# Side-chain changes in a minibinder against Cmr5

The target is Cmr5, a bacterial protein associated with the CRISPR type III-B/RAMP module: MTIQTRSQQFAQRAYQRIAARNPDDEYRSFARSFPSLIHTCGLAQALAFAKAKEKSDYLEDLAAVLSTQADTLERHSREHPVSGYIRLSRNALEAANWLKRYVEAAKEGT

The starting binder has 69 residues: SSEREERFKRLLRYLRRLQEENGIEDDELEAPLRALERKLKQGKVNKGAFAALYLLIKFAEKEARRKNQ

The site on Cmr5 is mostly helical. Its hydrophobic residues include Phe30, Leu37 and Phe49, its polar stretch includes Ser33, Ser36, His39 and Thr40, and Glu26, Lys53 and Lys55 supply charge. The binder meets it with helices 2 and 3 and the loop before helix 2.

All structures and binding changes here are computed predictions, not measurements. Each trial alters the incumbent, the best design so far, and is compared with it.

## Leucine in place of Gly48, asparagine in place of Ala52, aspartate in place of Phe59

How do these helix 3 changes affect affinity?

Predicted affinity falls sharply, and the starting design stays. The variant has no reliable bound structure. Binder Phe59 ordinarily lies against target Phe30, Phe49, Lys53 and Lys55, so putting a short, charged aspartate beside those rings is a plausible cost, though the other changes may share the blame.

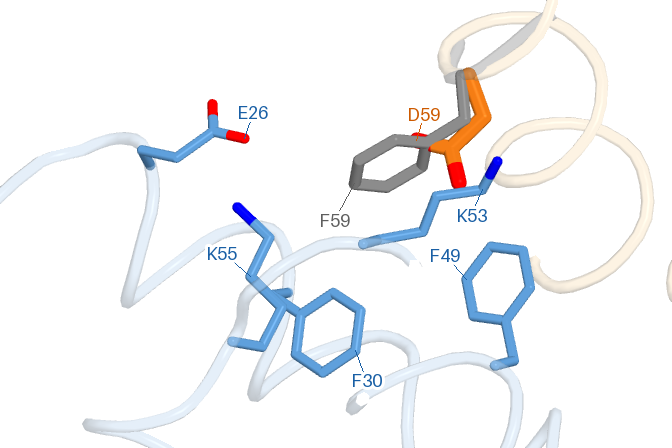
Aspartate (orange) in place of binder Phe59 (gray) is laid onto the earlier pose, with target Glu26, Phe30, Phe49, Lys53 and Lys55 (blue). Here and below, any dashes link polar atoms that lie close in one sampled model; the discussion ignores those that don't recur across predictions.

## Phenylalanine in place of Asp26

Should phenylalanine at this loop position be avoided?

Yes, modelled binding drops steeply, and the change is discarded. Binder Asp26 forms a salt bridge with target Lys53, which an uncharged ring cannot do. That loss is a likely cause, although the variant cannot be placed with confidence.

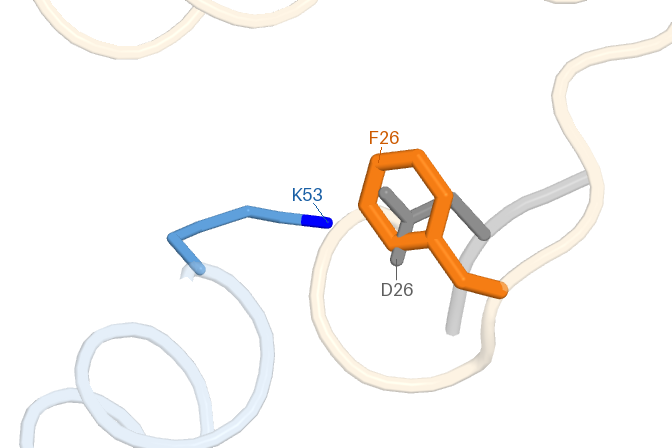
Phenylalanine in place of binder Asp26 is shown with target Lys53.

## Serine in place of Ala31, glutamine in place of Lys39, isoleucine in place of Leu55

Do these changes across helices 2 and 3 make the design bind better?

No, it is predicted to bind far worse, and the incumbent stays. Originally, binder Ala31 touches target Gln45, binder Lys39 touches target Thr40, and binder Leu55 nestles among target Phe30, Ser33, Leu37 and Phe49. Isoleucine branches nearer the backbone and may fit there poorly, but no dependable pose emerges to show it.

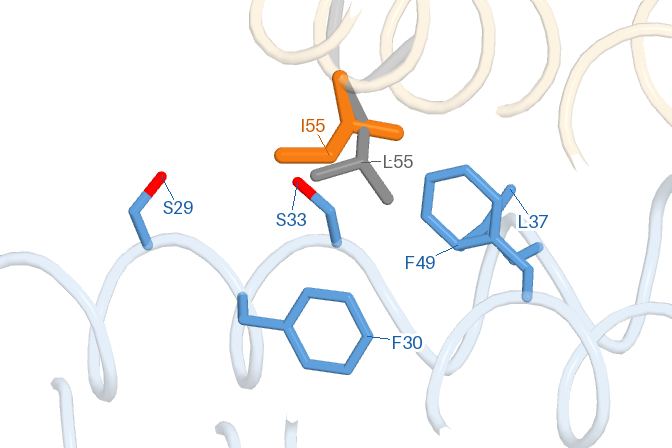
Isoleucine in place of binder Leu55 is shown with target Ser29, Phe30, Ser33, Leu37 and Phe49.

## Leucine in place of Ala35

Is this helix 2 variant better than the incumbent, worse, or the same?

Worse, by prediction, so alanine stays. Binder Ala35 rests against target Thr40 and Cys41, and leucine keeps only Cys41. Binder Glu28 also loses target Phe49, and binder Ala31 loses target Gln45, suggesting that the bulk nudges helix 2 away.

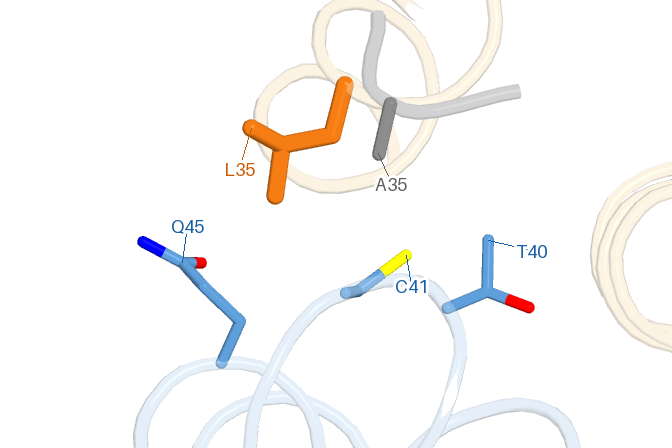
Leucine in place of binder Ala35 is shown with target Thr40, Cys41 and Gln45.

## Isoleucine in place of Ala52

Does isoleucine here in helix 3 tend to improve binding or spoil it?

It spoils predicted binding badly and is dropped. Isoleucine keeps alanine's contacts with target Leu37 and Thr40 and adds Ser36. On helix 2, binder Pro32 gains target Phe49, but binder Glu28 loses target Ala48 and Phe49, and binder Leu36 loses target Thr40. The larger side chain probably disturbs the neighbouring fit.

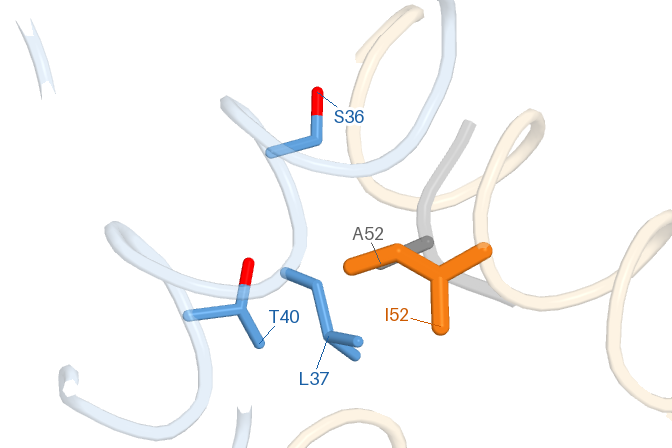
Isoleucine in place of binder Ala52 is shown with target Ser36, Leu37 and Thr40.

## Tyrosine in place of Glu28, phenylalanine in place of Leu36, asparagine in place of Leu55

Is this variant a poorer binder than the incumbent?

Yes, it is computed to be much poorer and is set aside. With no trustworthy pose, the cause is uncertain. The new helix 2 rings may crowd target Phe49 and Thr40, while polar asparagine seems ill suited to the hydrophobic surroundings of binder Leu55.

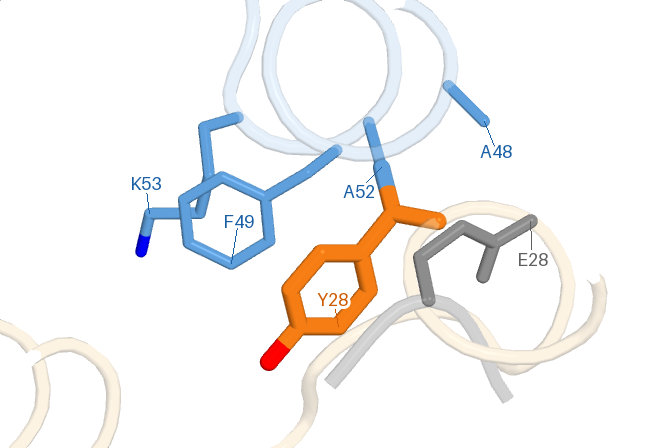
Tyrosine in place of binder Glu28 is shown with target Ala48, Phe49, Ala52 and Lys53.

## Asparagine in place of Gly48

What does asparagine at this helix 3 position do to affinity?

Predicted affinity increases, and the variant becomes the incumbent. Glycine only grazes target Ser36, whereas asparagine hydrogen-bonds to it and lies against both it and target His39. Matching an amide to this polar patch appears to outweigh the contact lost between binder Glu28 and target Phe49.

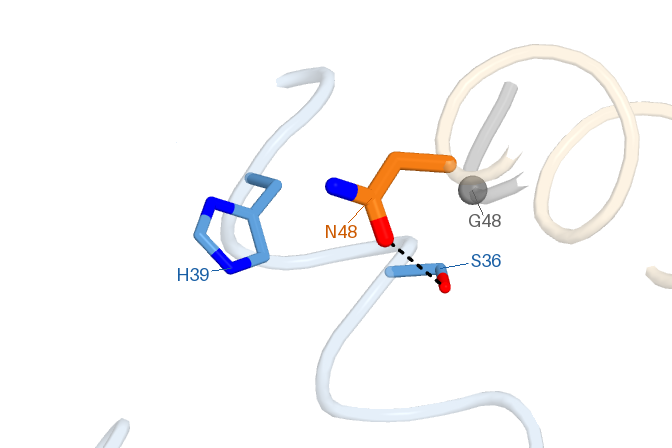
Asparagine in place of binder Gly48 is shown with target Ser36 and His39.

## Valine in place of Ala51

Should valine at this helix 3 position be avoided?

No, it boosts modelled binding and is carried forward with Asn48. Alanine scarcely reaches target Ser36, while valine sits against target Ser33 and Ser36. Its extra methyl groups probably fill spare room at the interface.

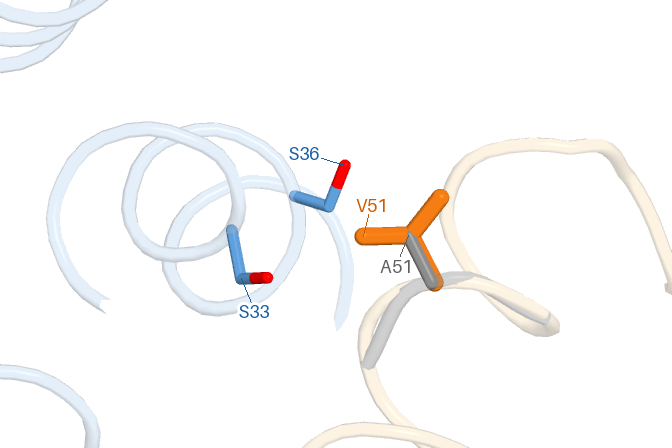
Valine in place of binder Ala51 is shown with target Ser33 and Ser36.

## Isoleucine in place of both Glu28 and Lys39, serine in place of Val51

Does this combination make the design bind better?

No, predicted binding is far worse, and the incumbent stays. Binder Ile28 meets target Ala48, Phe49 and Ala52, as glutamate does, but binder Ile39 nearly loses target Thr40. Binder Ser51 trades valine's packing for a hydrogen bond to target Ser36. Either loss of packing could contribute.

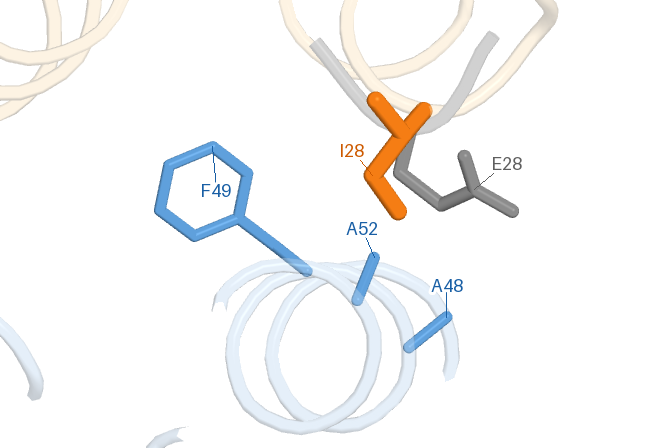
Isoleucine in place of binder Glu28 is shown with target Ala48, Phe49 and Ala52.

## Glutamine in place of Ala31, serine in place of Ala35, isoleucine in place of Leu55

Is this variant better, worse, or the same?

Much worse in the model, so it is dropped. Binder Gln31 only brushes target Gln45, while binder Ser35 hydrogen-bonds to that residue but loses target Thr40. Binder Ile55 keeps target Ser33 and gives up Phe30, Leu37 and Phe49. That lost hydrophobic contact is a strong suspect, though the change is not tested alone.

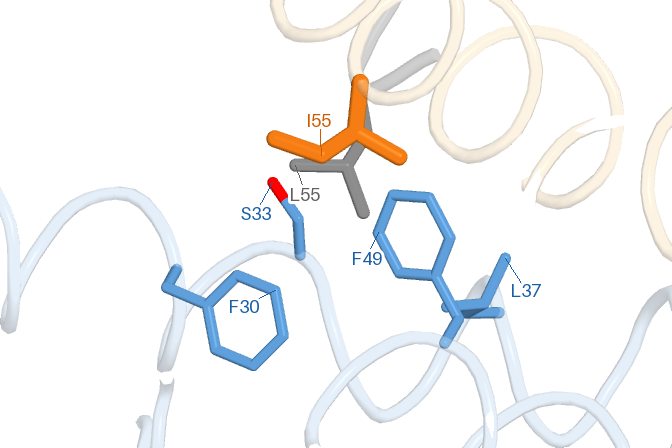
Isoleucine in place of binder Leu55 is shown with target Phe30, Ser33, Leu37 and Phe49.

## Glycine in place of Ala35, tyrosine in place of Lys58, serine in place of Phe59

Do these changes tend to improve binding or spoil it?

They severely spoil computed binding, and none is kept. No convincing complex results. Glycine may loosen helix 2, tyrosine may forfeit binder Lys58's hydrogen bond to target Ser29, and serine is too small to cover target Phe30 and Phe49 as a ring does.

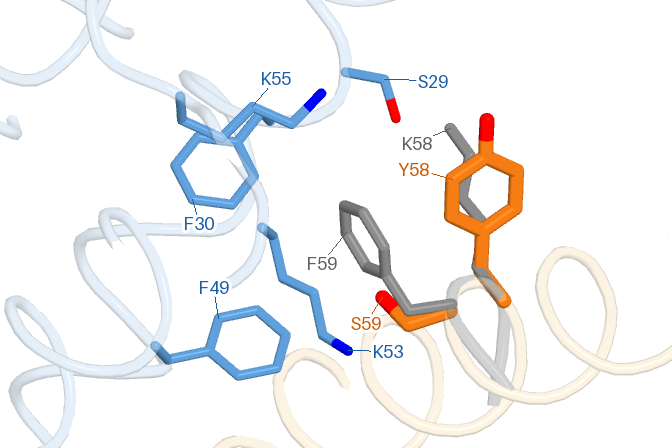
Serine in place of binder Phe59 and tyrosine in place of Lys58 are laid onto the earlier pose, with target Ser29, Phe30, Phe49, Lys53 and Lys55.

## Isoleucine in place of Gln19, alanine in place of Glu28, valine in place of Pro32

Is this variant a poorer binder than the incumbent?

No, it is predicted to be better, and all three changes are carried forward. Binder Pro32 touches target Cys41, whereas valine reaches the hydrophobic target Leu37 and Phe49 and restores a backbone NH to helix 2. Binder Ala28 retains only target Phe49. Elsewhere, binder Ala31 loses target Gln45 and binder Ala52 loses target Leu37. Binder position 19, in helix 1, has no lasting target contact before or after. Valine is an appealing explanation, but its share cannot be separated.

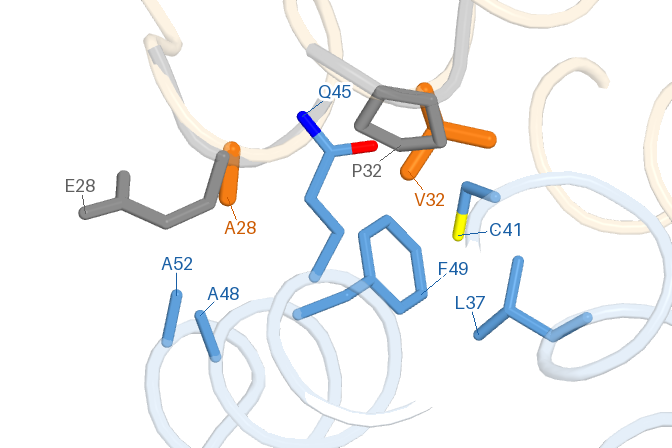
Valine in place of binder Pro32 and alanine in place of Glu28 are shown with target Leu37, Cys41, Gln45, Ala48, Phe49 and Ala52.

## Isoleucine in place of Leu29

How does isoleucine here in helix 2 affect affinity?

It has no discernible effect on predicted affinity, so leucine stays. Leucine skims target Phe49, while isoleucine leans on target Lys53, apparently an even exchange.

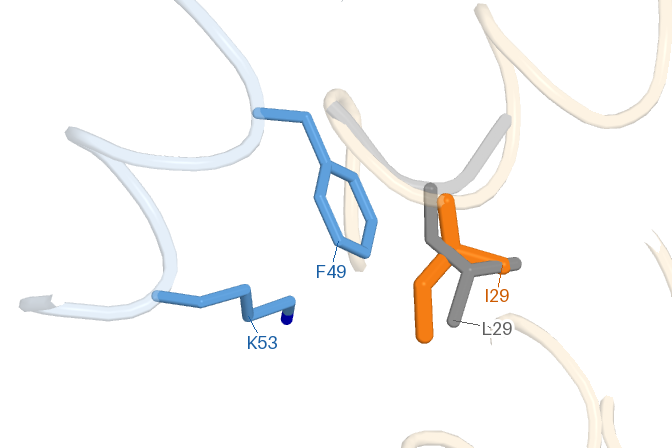
Isoleucine in place of binder Leu29 is shown with target Phe49 and Lys53.

## Tryptophan in place of Asp26, arginine in place of Lys39, tyrosine in place of Leu55

Should this combination be avoided?

Yes, expected binding drops sharply, and the incumbent stays. Arginine adds a hydrogen bond to the backbone of target His39, tyrosine adds target Ser29, and helix 2 gains some packing. However, tryptophan abandons the salt bridge to target Lys53, and binder Val32, Lys58 and Phe59 lose target Leu37, Ser29 and Phe30, respectively. The missing charge pair and crowding by tyrosine may outweigh the gains.

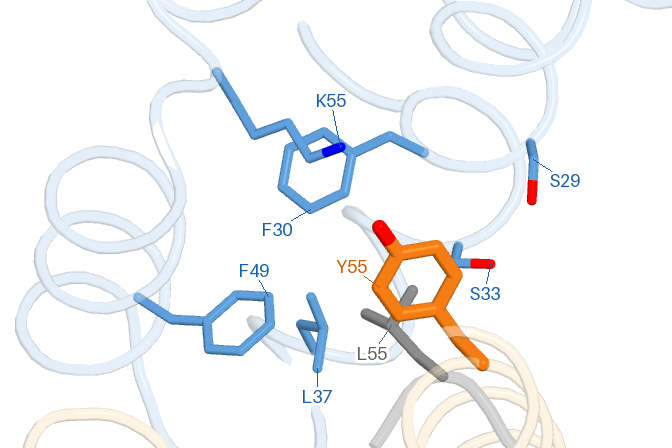
Tyrosine in place of binder Leu55 is shown with target Ser29, Phe30, Ser33, Leu37, Phe49 and Lys55.

## Serine in place of Lys39, leucine in place of both Asn48 and Lys62

Do these changes make the design bind better?

No, it is predicted to bind worse, and they are discarded. Binder Ser39 loses target Thr40, although binder Ala35 gains it. Binder Leu48 cannot make asparagine's side-chain hydrogen bond to target Ser36, and binder Leu62 gives up the salt bridge to target Glu26. These lost polar pairings probably contribute.

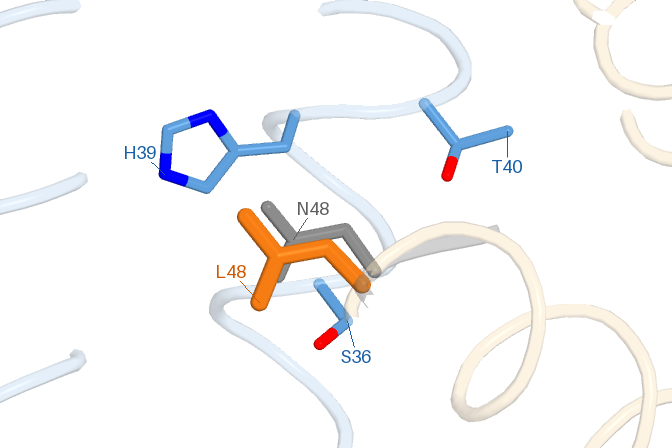
Leucine in place of binder Asn48 is shown with target Ser36, His39 and Thr40.

## Glutamine in place of Phe59

Is this helix 3 variant better, worse, or the same?

Far worse, by prediction, so phenylalanine stays. Glutamine touches target Glu26 and hydrogen-bonds to target Lys55 but leaves target Phe30, Phe49 and Lys53. The binder shifts: its Ala52 and Leu56 pick up target Ser33, its Leu56 also meets target Phe30, and its Asn48 loses target Ser36 and His39. The ring thus seems to hold the whole helix in position.

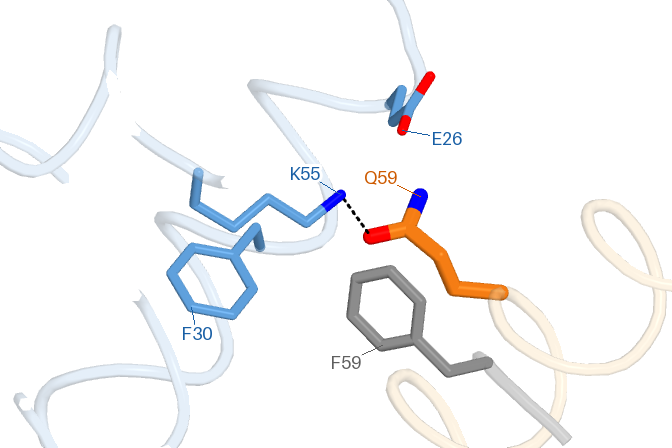
Glutamine in place of binder Phe59 is shown with target Glu26, Phe30 and Lys55, the old binder laid onto the new pose.

## Leucine in place of Asn48

Does this helix 3 change, made alone, tend to improve binding or spoil it?

It tends to spoil modelled binding, so asparagine stays. Leucine still rests on target Ser36 and His39, but the hydrogen bond to Ser36 and the backbone hydrogen bond with target Thr40 disappear. With packing preserved, hydrogen bonding looks like asparagine's advantage.

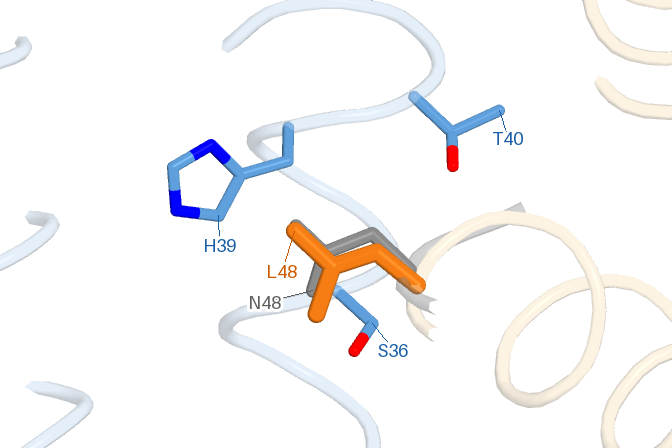
Leucine in place of binder Asn48 is shown with target Ser36, His39 and Thr40.

## Glutamate in place of Asp26

Is this loop variant a poorer binder than the incumbent?

No, it is predicted to be about equivalent, and aspartate stays. Glutamate preserves the salt bridge to target Lys53, and binder Ala52 regains target Leu37. Charge appears to matter more here than length.

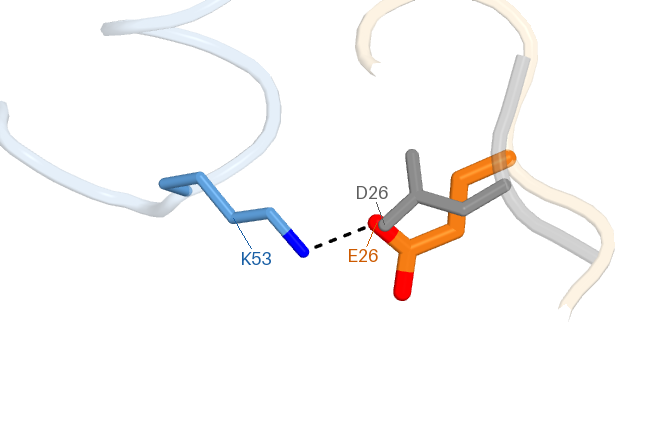
Glutamate in place of binder Asp26 is shown with target Lys53.

## Glutamine in place of Ala28

What does glutamine at this helix 2 position do to affinity?

Computed affinity hardly moves, so alanine stays. Glutamine keeps target Phe49, adds target Ala48 and Ala52, and hydrogen-bonds to target Gln45, which binder Val32 now touches too. The contacts do not explain the lack of gain.

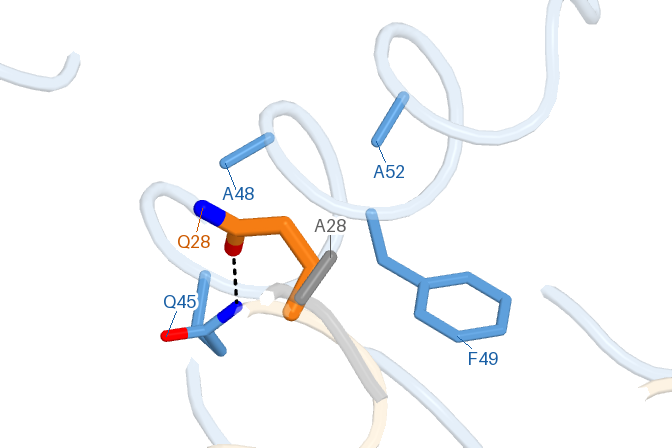
Glutamine in place of binder Ala28 is shown with target Gln45, Ala48, Phe49 and Ala52.

## The resulting design

The best design overall has isoleucine in place of Gln19, alanine in place of Glu28, valine in place of Pro32, asparagine in place of Gly48 and valine in place of Ala51. It is predicted to bind far better than the start, with a confidently modelled interface.

Its sequence is: SSEREERFKRLLRYLRRLIEENGIEDDALEAVLRALERKLKQGKVNKNAFVALYLLIKFAEKEARRKNQ

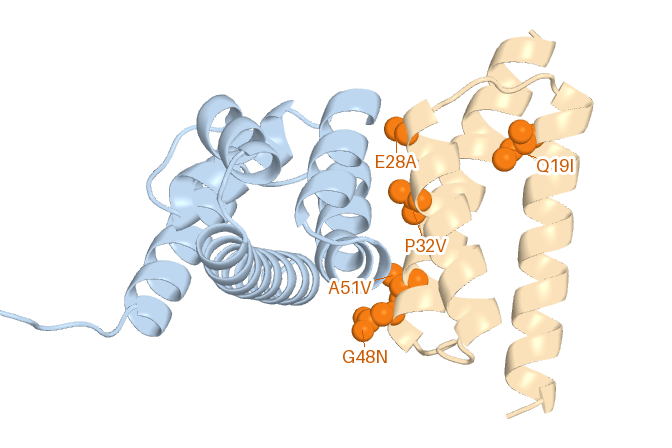
The final complex shows the target in pale blue and the binder in pale orange, with side chains that differ from the start as orange spheres.

## What does Cmr5 want from a binder?

The predictions favor a hydrophobic centre, with binder Phe59 and Leu55 against target Phe30 and Phe49, probably supported by binder Val32. Along the target's polar stretch, they favor hydrogen-bonding asparagine at binder position 48 and valine at 51. An acidic residue at binder position 26 pairs with target Lys53. Binder Lys58 and Lys62 meet target Ser29 and Glu26, though neither is tested alone.

The predictions argue against bulk at binder Ala35 and Ala52, aromatic rings at position 26, and polar replacements for Phe59. Every variant replacing binder Leu55 also fares badly, always alongside other changes. Binder positions 28 and 29 allow some variation, but extra contacts there do not by themselves improve predicted binding.